# Reading the interface between a minibinder and a GIY-YIG nuclease family protein

The target was a GIY-YIG nuclease family protein from Pseudomonadota, possibly a single domain of it: MSDDLWWVYVLQCRGDRLYTGIARDPHARYQQHVSGKGARFTRAFPPEQLLASRAFATQSEALREEARIKRLSRPAKLALVSGWQAE

The starting design was a minibinder of 93 residues: DLYEILKATFEKIKDMLAEELGETLTMTEAEDGDLIIVNENGEFKAYFDADADPPTFILFSNSPKIQARFNAIKKKFEAKYGEDVASFQIMPQ

Computed backbone of the complex, before any changes:
């Protein structure tokens, strides 16, 4: 029962772009993106850094947060990331 | 175009949800092709994950009637396009 958590994560990508996803292991998922085995977006705009991640108890909570973040403006996404990094 | 077929299917899901809930719903397209259905209060009702394998429609509902209609949309889709083209998942609200 040690890995019940779902993570929302935010990547800095080529061309000053941000990508949001969810994963059971954000560091392993980041490596998939780096190797070209990730999303279409991150194949087009290769990842440069895993900026932040945050754990959620359920997949539903993580999906809702992912969807919410994807609708935010870039300044709001960066503010959210800064807050996660301070925790 | 597969993406357009999937987007049209998600619009049917949106129309079903609006009818059953009696709410105004909007569909938002993210830069990466994901689709999001929200009501006027920002509450999420459904999500389409374009980058999942296969692409996945996700319903957020505890309503048995809404779940049944979602599954009916799934069955019609699969009869027309096959079972491997998209996944249909139900999550608690």
């Amino acid at each position: 029962m040690s890995d019940d958590l779902w993570w929302v994560y935010v990547l800095q990508c080529r061309g000053d772009r941000l990508y949001t996803g969810i994963a059971r292991d954000p560091h392993a998922r980041y490596q998939q993106h780096v190797s070209g085995k990730g999303a279409r977006f991150t194949r087009a705009f290769p990842p440069e850094q895993l900026l932040a991640s945050r754990a959620f108890a359920t997949q539903s909570e993580a999906l809702r947060e992912e969807a919410r973040i994807k609708r935010l403006s870039r300044p709001a996404k960066l503010a959210l990331v800064s807050g996660w990094q301070a925790e | 175009d597969l993406y357009e077929i999937l987007k049209a299917t998600f619009e049917k899901i949106k129309d079903m949800l609006a009818e059953e809930l009696g709410e105004t719903l909007t569909m938002t397209e993210a830069e990466d092709g994901d689709l999001i259905i929200v009501n006027e209060n920002g509450e999420f009702k459904a999500y389409f994950d374009a980058d999942a394998d296969p692409p996945t429609f996700i319903l957020f509902s505890n309503s048995p009637k809404i779940q049944a209609r979602f599954n009916a949309i799934k069955k019609k889709f699969e009869a027309k396009y096959g079972e491997d083209v998209a996944s249909f998942q139900i999550m608690p609200q």

The site lay mainly along a helical stretch of the target, from Q59 to R71. There the nonpolar L63 and A67 sat among charged neighbours: the acidic E66 and the basic R64, R68, K70 and R71. Target R17, on a strand, and A39 and F41 extended the site beyond this stretch. The binder met the surface with its strands and loops.

All structures and binding effects described here were predicted by computation, and none was measured. Each trial made one change to the binder and compared the result with the reference, meaning the best design up to that point. A change was carried forward only if it improved on the reference.

## The strands facing the target helix

Trial 1 changed I to W at position 36, in strand 2. Under this change, predicted affinity for the target went down. Binder I36 had rested against target A67 and R71, whereas the tryptophan variant could not be placed on the target with confidence. That left no new contacts to inspect, though a plausible inference is that the large indole ring fitted poorly where isoleucine had sat. I36 stayed.

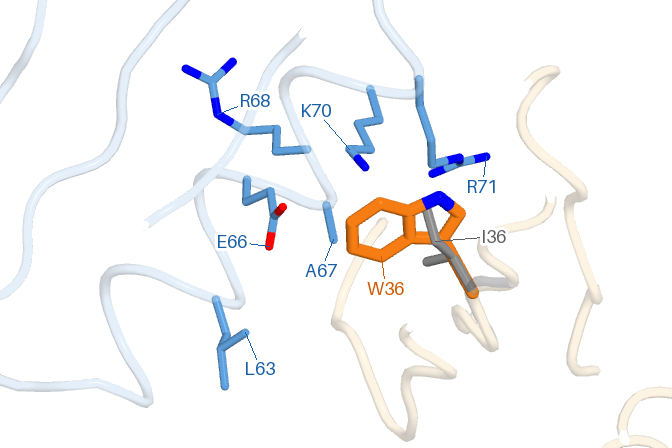
I to W at position 36, with the variant laid onto the earlier design's pose, showing the old side chain in gray, the new one in orange and target residues, including A67 and R71, in blue. Only one of the repeated predictions is pictured each time, with dashes for its possible hydrogen bonds; only those that persist from model to model count as bonds in the text.

In trial 2, F to Y at position 60, in strand 4, was expected to weaken the complex. Binder F60 had lain against target R64, and the variant gave no reliable bound arrangement. Tyrosine differs from phenylalanine only by a hydroxyl, so that group may have lacked room or a hydrogen-bond partner. The change was dropped.

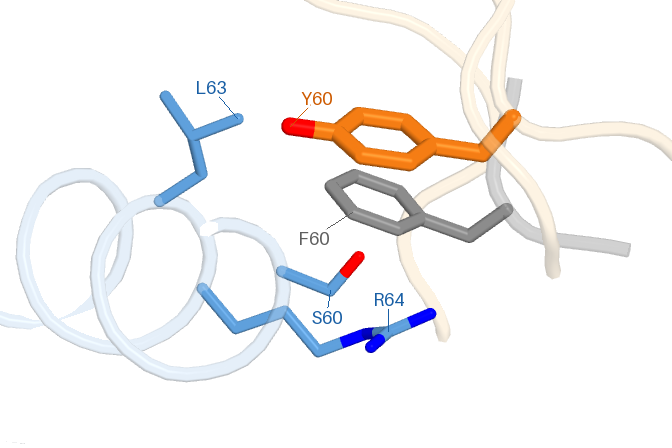
F to Y at position 60, beside target S60, L63 and R64.

In trial 3, M to V at position 91, in strand 5, was predicted to reduce affinity compared with the reference. Binder M91 had touched target Q59, but how the valine variant would sit on the target was uncertain. Methionine is long and flexible, and a short, branched valine perhaps could not reach as far. M91 was retained.

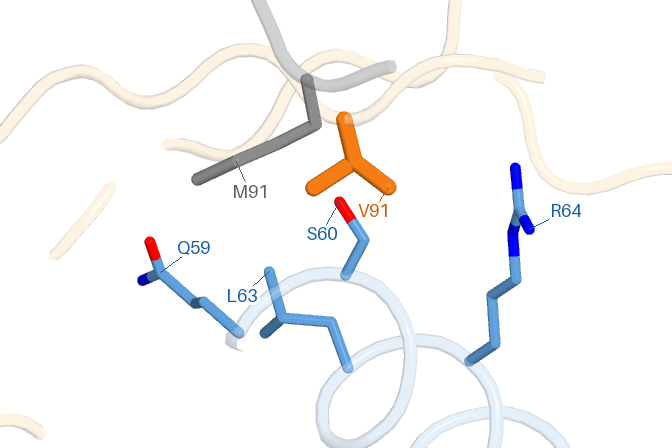
M to V at position 91, with target Q59, S60, L63 and R64.

## The loops and strand 1

Trial 4 changed D to G at position 51, in a loop. Judged against the reference, the variant's modelled hold on the target was neither firmer nor looser. Binder D51 had leaned on target A39. G51 instead made a backbone hydrogen bond to target R29, and binder M91 gained contact with target L63. These gains may have offset the loss of the side chain, and the reference kept D51.

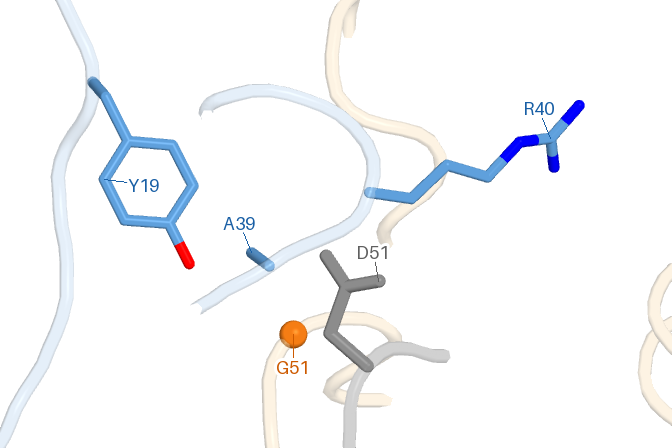
D to G at position 51, near target Y19, A39 and R40.

Trial 5 changed F to K at position 44, also in a loop. Under this change, computed affinity fell sharply. Binder F44 had covered target A67 and R68, and no trustworthy placement emerged for the lysine variant. A likely reason is that lysine replaced a nonpolar contact with a positive charge, on a part of the target already rich in arginine. The change was discarded.

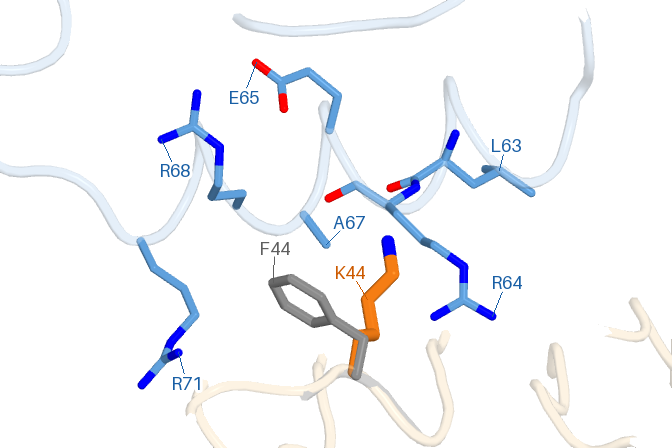
F to K at position 44, with the variant laid onto the earlier design's pose near target R64, A67, R68 and R71.

In trial 6, Q to D at position 93, the binder's C-terminal residue, was expected to leave the complex about as stable as before. Binder Q93 had only grazed target R64, while D93 formed a salt bridge with it. An ion pair at a chain end often earns little, because water competes for both charges and a mobile tail must be held still. That may have applied here, and Q93 remained.

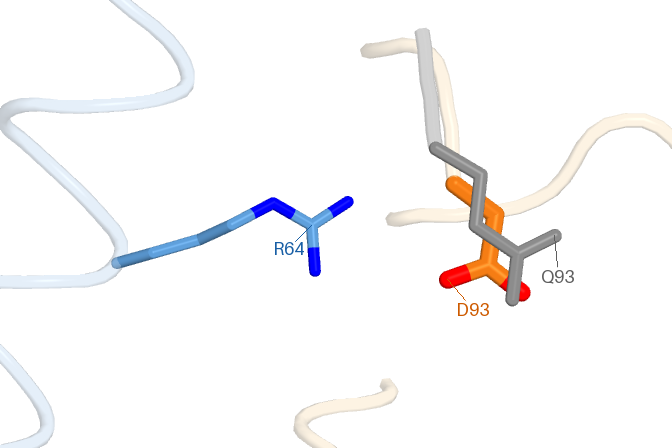
Q to D at position 93, next to target R64.

In trial 7, A to K at position 30, in strand 1, was predicted to lower affinity relative to the reference. The small binder A30 had been tucked against target K70. The variant had no dependable bound model, so the cause can only be inferred: a long, positive side chain could both crowd and repel the target lysine. The starting design was still the reference.

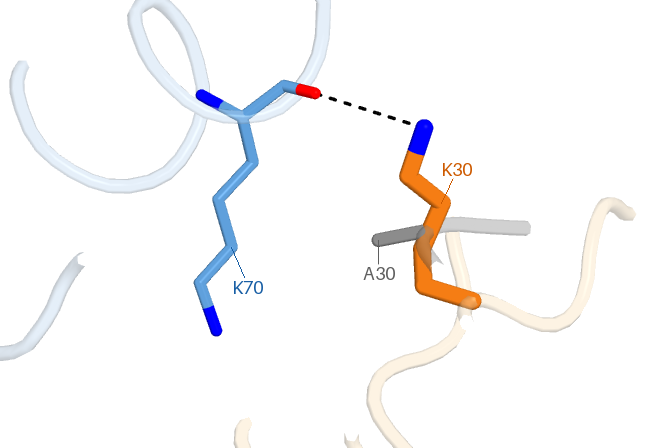
A to K at position 30, next to target K70.

## Strand 4 and the binder's helix 2

Trial 8 changed I to Y at position 58, in strand 4. Judged against the reference, the variant's predicted hold was firmer. Both side chains packed against target L63, but with Y58 present, binder M91 also reached target S60 and L63. The broad ring may have helped this part of the sheet settle around the leucine, so some of the benefit could have come through a neighbour. The Y58 design became the reference.

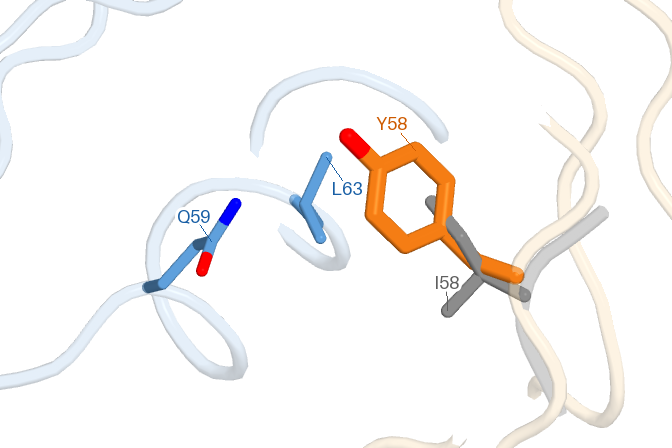
I to Y at position 58, with target Q59 and L63.

Trial 9 changed F to Y at position 60 again, now alongside Y58. Under this change, predicted affinity dropped steeply. In this reference, binder F60 contacted target S60, L63 and R64. Y60 kept S60 and R64 but lost L63, and binder M91 lost L63 too. The hydroxyl appeared to disturb the nonpolar packing around that leucine, a reading consistent with trial 2. F60 stayed.

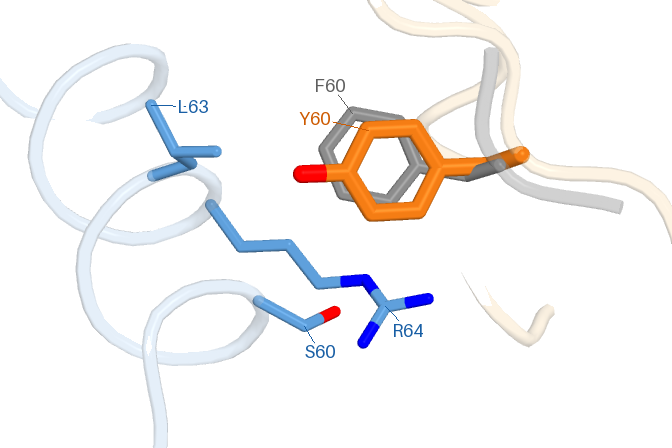
F to Y at position 60 in trial 9, with target S60, L63 and R64.

In trial 10, K to D at position 76, in helix 2, was expected to leave the strength of the complex essentially unchanged. Neither residue made lasting contact with the target, which probably explains why even a charge reversal mattered so little. The reference kept K76.

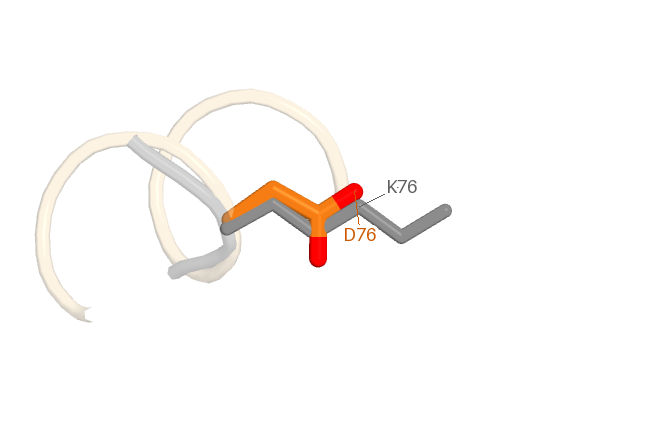
K to D at position 76, with no target residue close enough to be drawn.

In trial 11, F to V at position 60 was predicted to reduce affinity greatly compared with the reference. Where the binder's ring had spanned target S60, L63 and R64, valine merely brushed R64. Binder P92 also lost its backbone hydrogen bond to target S60, and a new hydrogen bond from binder Y58 to target Q59 did not make up the difference. Taken with the tyrosine results, this suggested that the position needed both the reach of a ring and a nonpolar tip. F60 was retained.

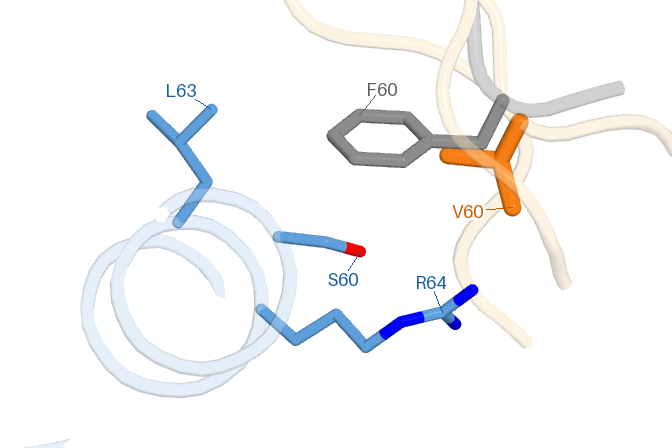
F to V at position 60, facing target S60, L63 and R64.

## Around target E66, A67 and K70

Trial 12 changed I to L at position 36. Judged against the reference, the variant's computed hold was looser. Binder L36 still met target A67 and R71, but binder Y47 lost a hydrogen bond to target K70, while binder Y58 gained one to target Q59. These contacts did not clearly explain the result. Since leucine matches isoleucine in size but branches differently, this trial and trial 1 together suggested a preference for isoleucine's particular shape. I36 remained.

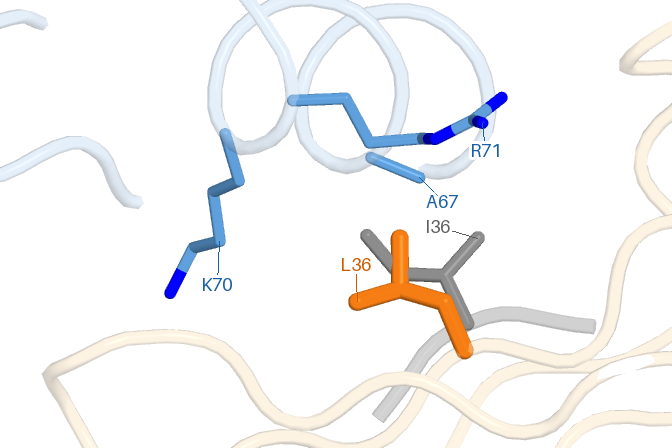
I to L at position 36, with target A67, K70 and R71.

Trial 13 changed D to K at position 49, in strand 3. Under this change, predicted affinity rose by a large margin. Binder D49 had held a negative charge close to the equally negative target E66. K49 formed a salt bridge with E66 and lay against both it and target I22. Turning repulsion into attraction probably drove the gain, outweighing the new lysine's closeness to target K70 and the loss of binder Y47's hydrogen bond to K70. The design with K49 and Y58 became the reference.

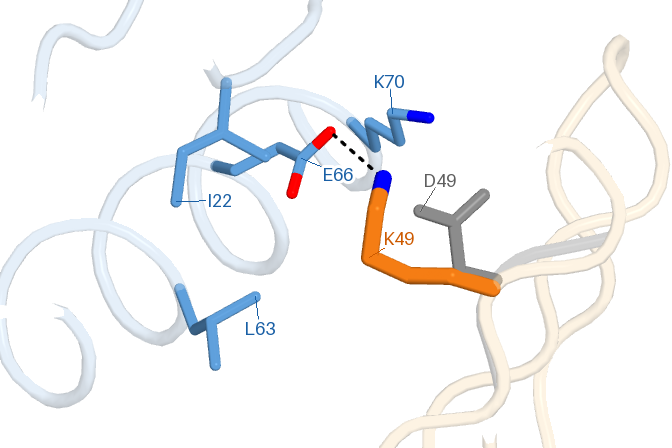
D to K at position 49, among target I22, L63, E66 and K70.

In trial 14, D to S at position 34, in strand 2, was expected to leave the complex about equally strong. Binder D34 had formed a salt bridge with target K70 while sitting near the like charge of target E66, and S34 scarcely reached K70. Elsewhere, binder D51 gained a salt bridge to K70, while binder D32, I36 and F60 lost contact with target Y19, A67 and L63, respectively. Removing an attraction and a repulsion together may have roughly balanced out. D34 was kept.

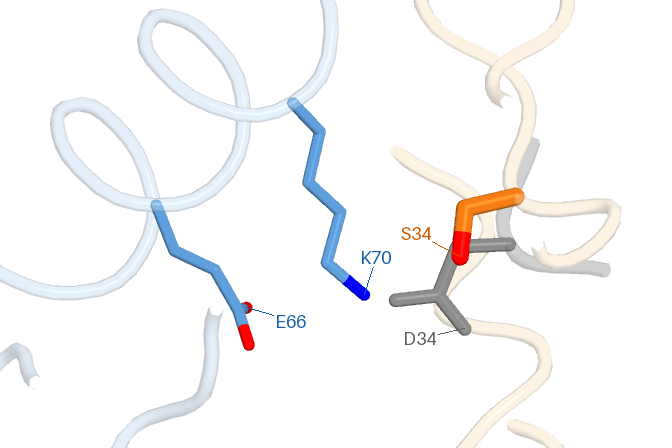
D to S at position 34, beside target E66 and K70.

In trial 15, D to Q at position 32, in a loop, was predicted to reduce affinity compared with the reference. Binder D32 had nestled against target Y19, F41 and K70, forming a salt bridge with K70. Q32 still touched Y19 and K70 and hydrogen-bonded to the backbone of target T20, but lost the bridge and the F41 contact.

Its neighbour, binder E31, also left F41, gaining packing and a backbone-to-backbone hydrogen bond with target K70 and a salt bridge with target K77. Binder V38 lost target R71, and binder K49 was no longer close to K70. The original charge pairing and cover over F41 were apparently worth more than the new contacts, and D32 stayed.

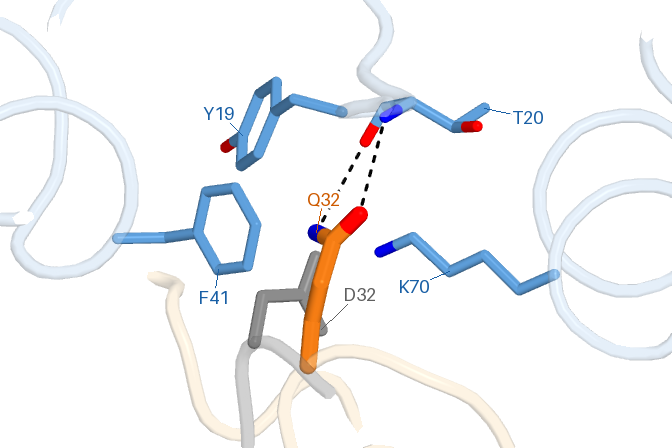
D to Q at position 32, with target Y19, T20, F41 and K70.

## The binder's helix 1 and the loop before strand 3

Trial 16 changed Y to F at position 3, in helix 1. Judged against the reference, the variant's modelled hold was much the same. Binder Y3 had made only glancing contact with target R40, and F3 had no persistent target contact, so the hydroxyl seemed to contribute little. The change was not carried forward.

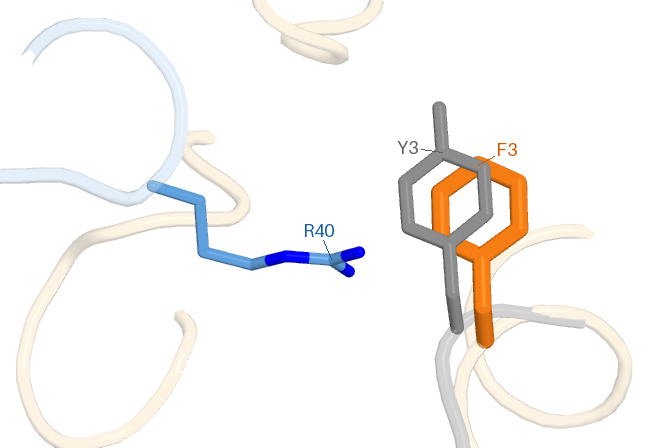
Y to F at position 3, near target R40.

Trial 17 changed F to V at position 44. Under this change, predicted affinity went up. In this reference, binder F44 lay against target R64 and A67. V44 kept those contacts, and binder T28 gained a hydrogen bond to target R71. Set beside the lysine result in trial 5, this suggested that nonpolar character mattered more than bulk here, and that a compact side chain may have let nearby residues fit better. V44 was carried forward.

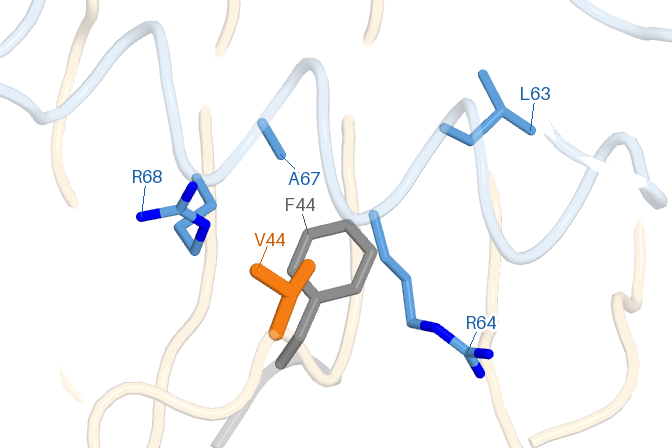
F to V at position 44, with target L63, R64, A67 and R68.

## The whole interface

The best design overall combined I to Y at position 58, D to K at position 49 and F to V at position 44: DLYEILKATFEKIKDMLAEELGETLTMTEAEDGDLIIVNENGEVKAYFKADADPPTFYLFSNSPKIQARFNAIKKKFEAKYGEDVASFQIMPQ

It was predicted to bind far better than the starting design, and its interface was modelled with confidence.

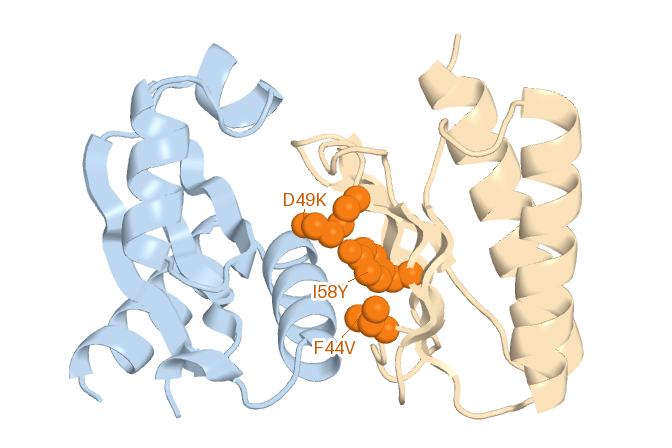
The whole final complex, with the target in pale blue, the binder in pale orange and the side chains that differ from the start as orange spheres.

The predictions favored close packing over target L63 and A67. Around L63, that meant tyrosine at binder position 58, phenylalanine at 60 and the long methionine at 91. Around A67, it meant isoleucine at 36 and a compact, nonpolar valine at 44. Binder Y47 spanned both patches and hydrogen-bonded to target E66, although no trial tested it.

Around this core, the predictions favored matched charges: lysine at binder position 49 for target E66, and aspartate at 32 for target K70, with a small alanine at 30 beside that same lysine. The changes tried at positions 3, 34, 51, 76 and 93 made little computed difference, even when one added a salt bridge.

The predictions argued against lysine at 30 or 44, an acid at 49, neutral glutamine at 32, a bulkier or differently branched residue at 36, a hydroxyl on the ring at 60, and a short side chain at 60 or 91.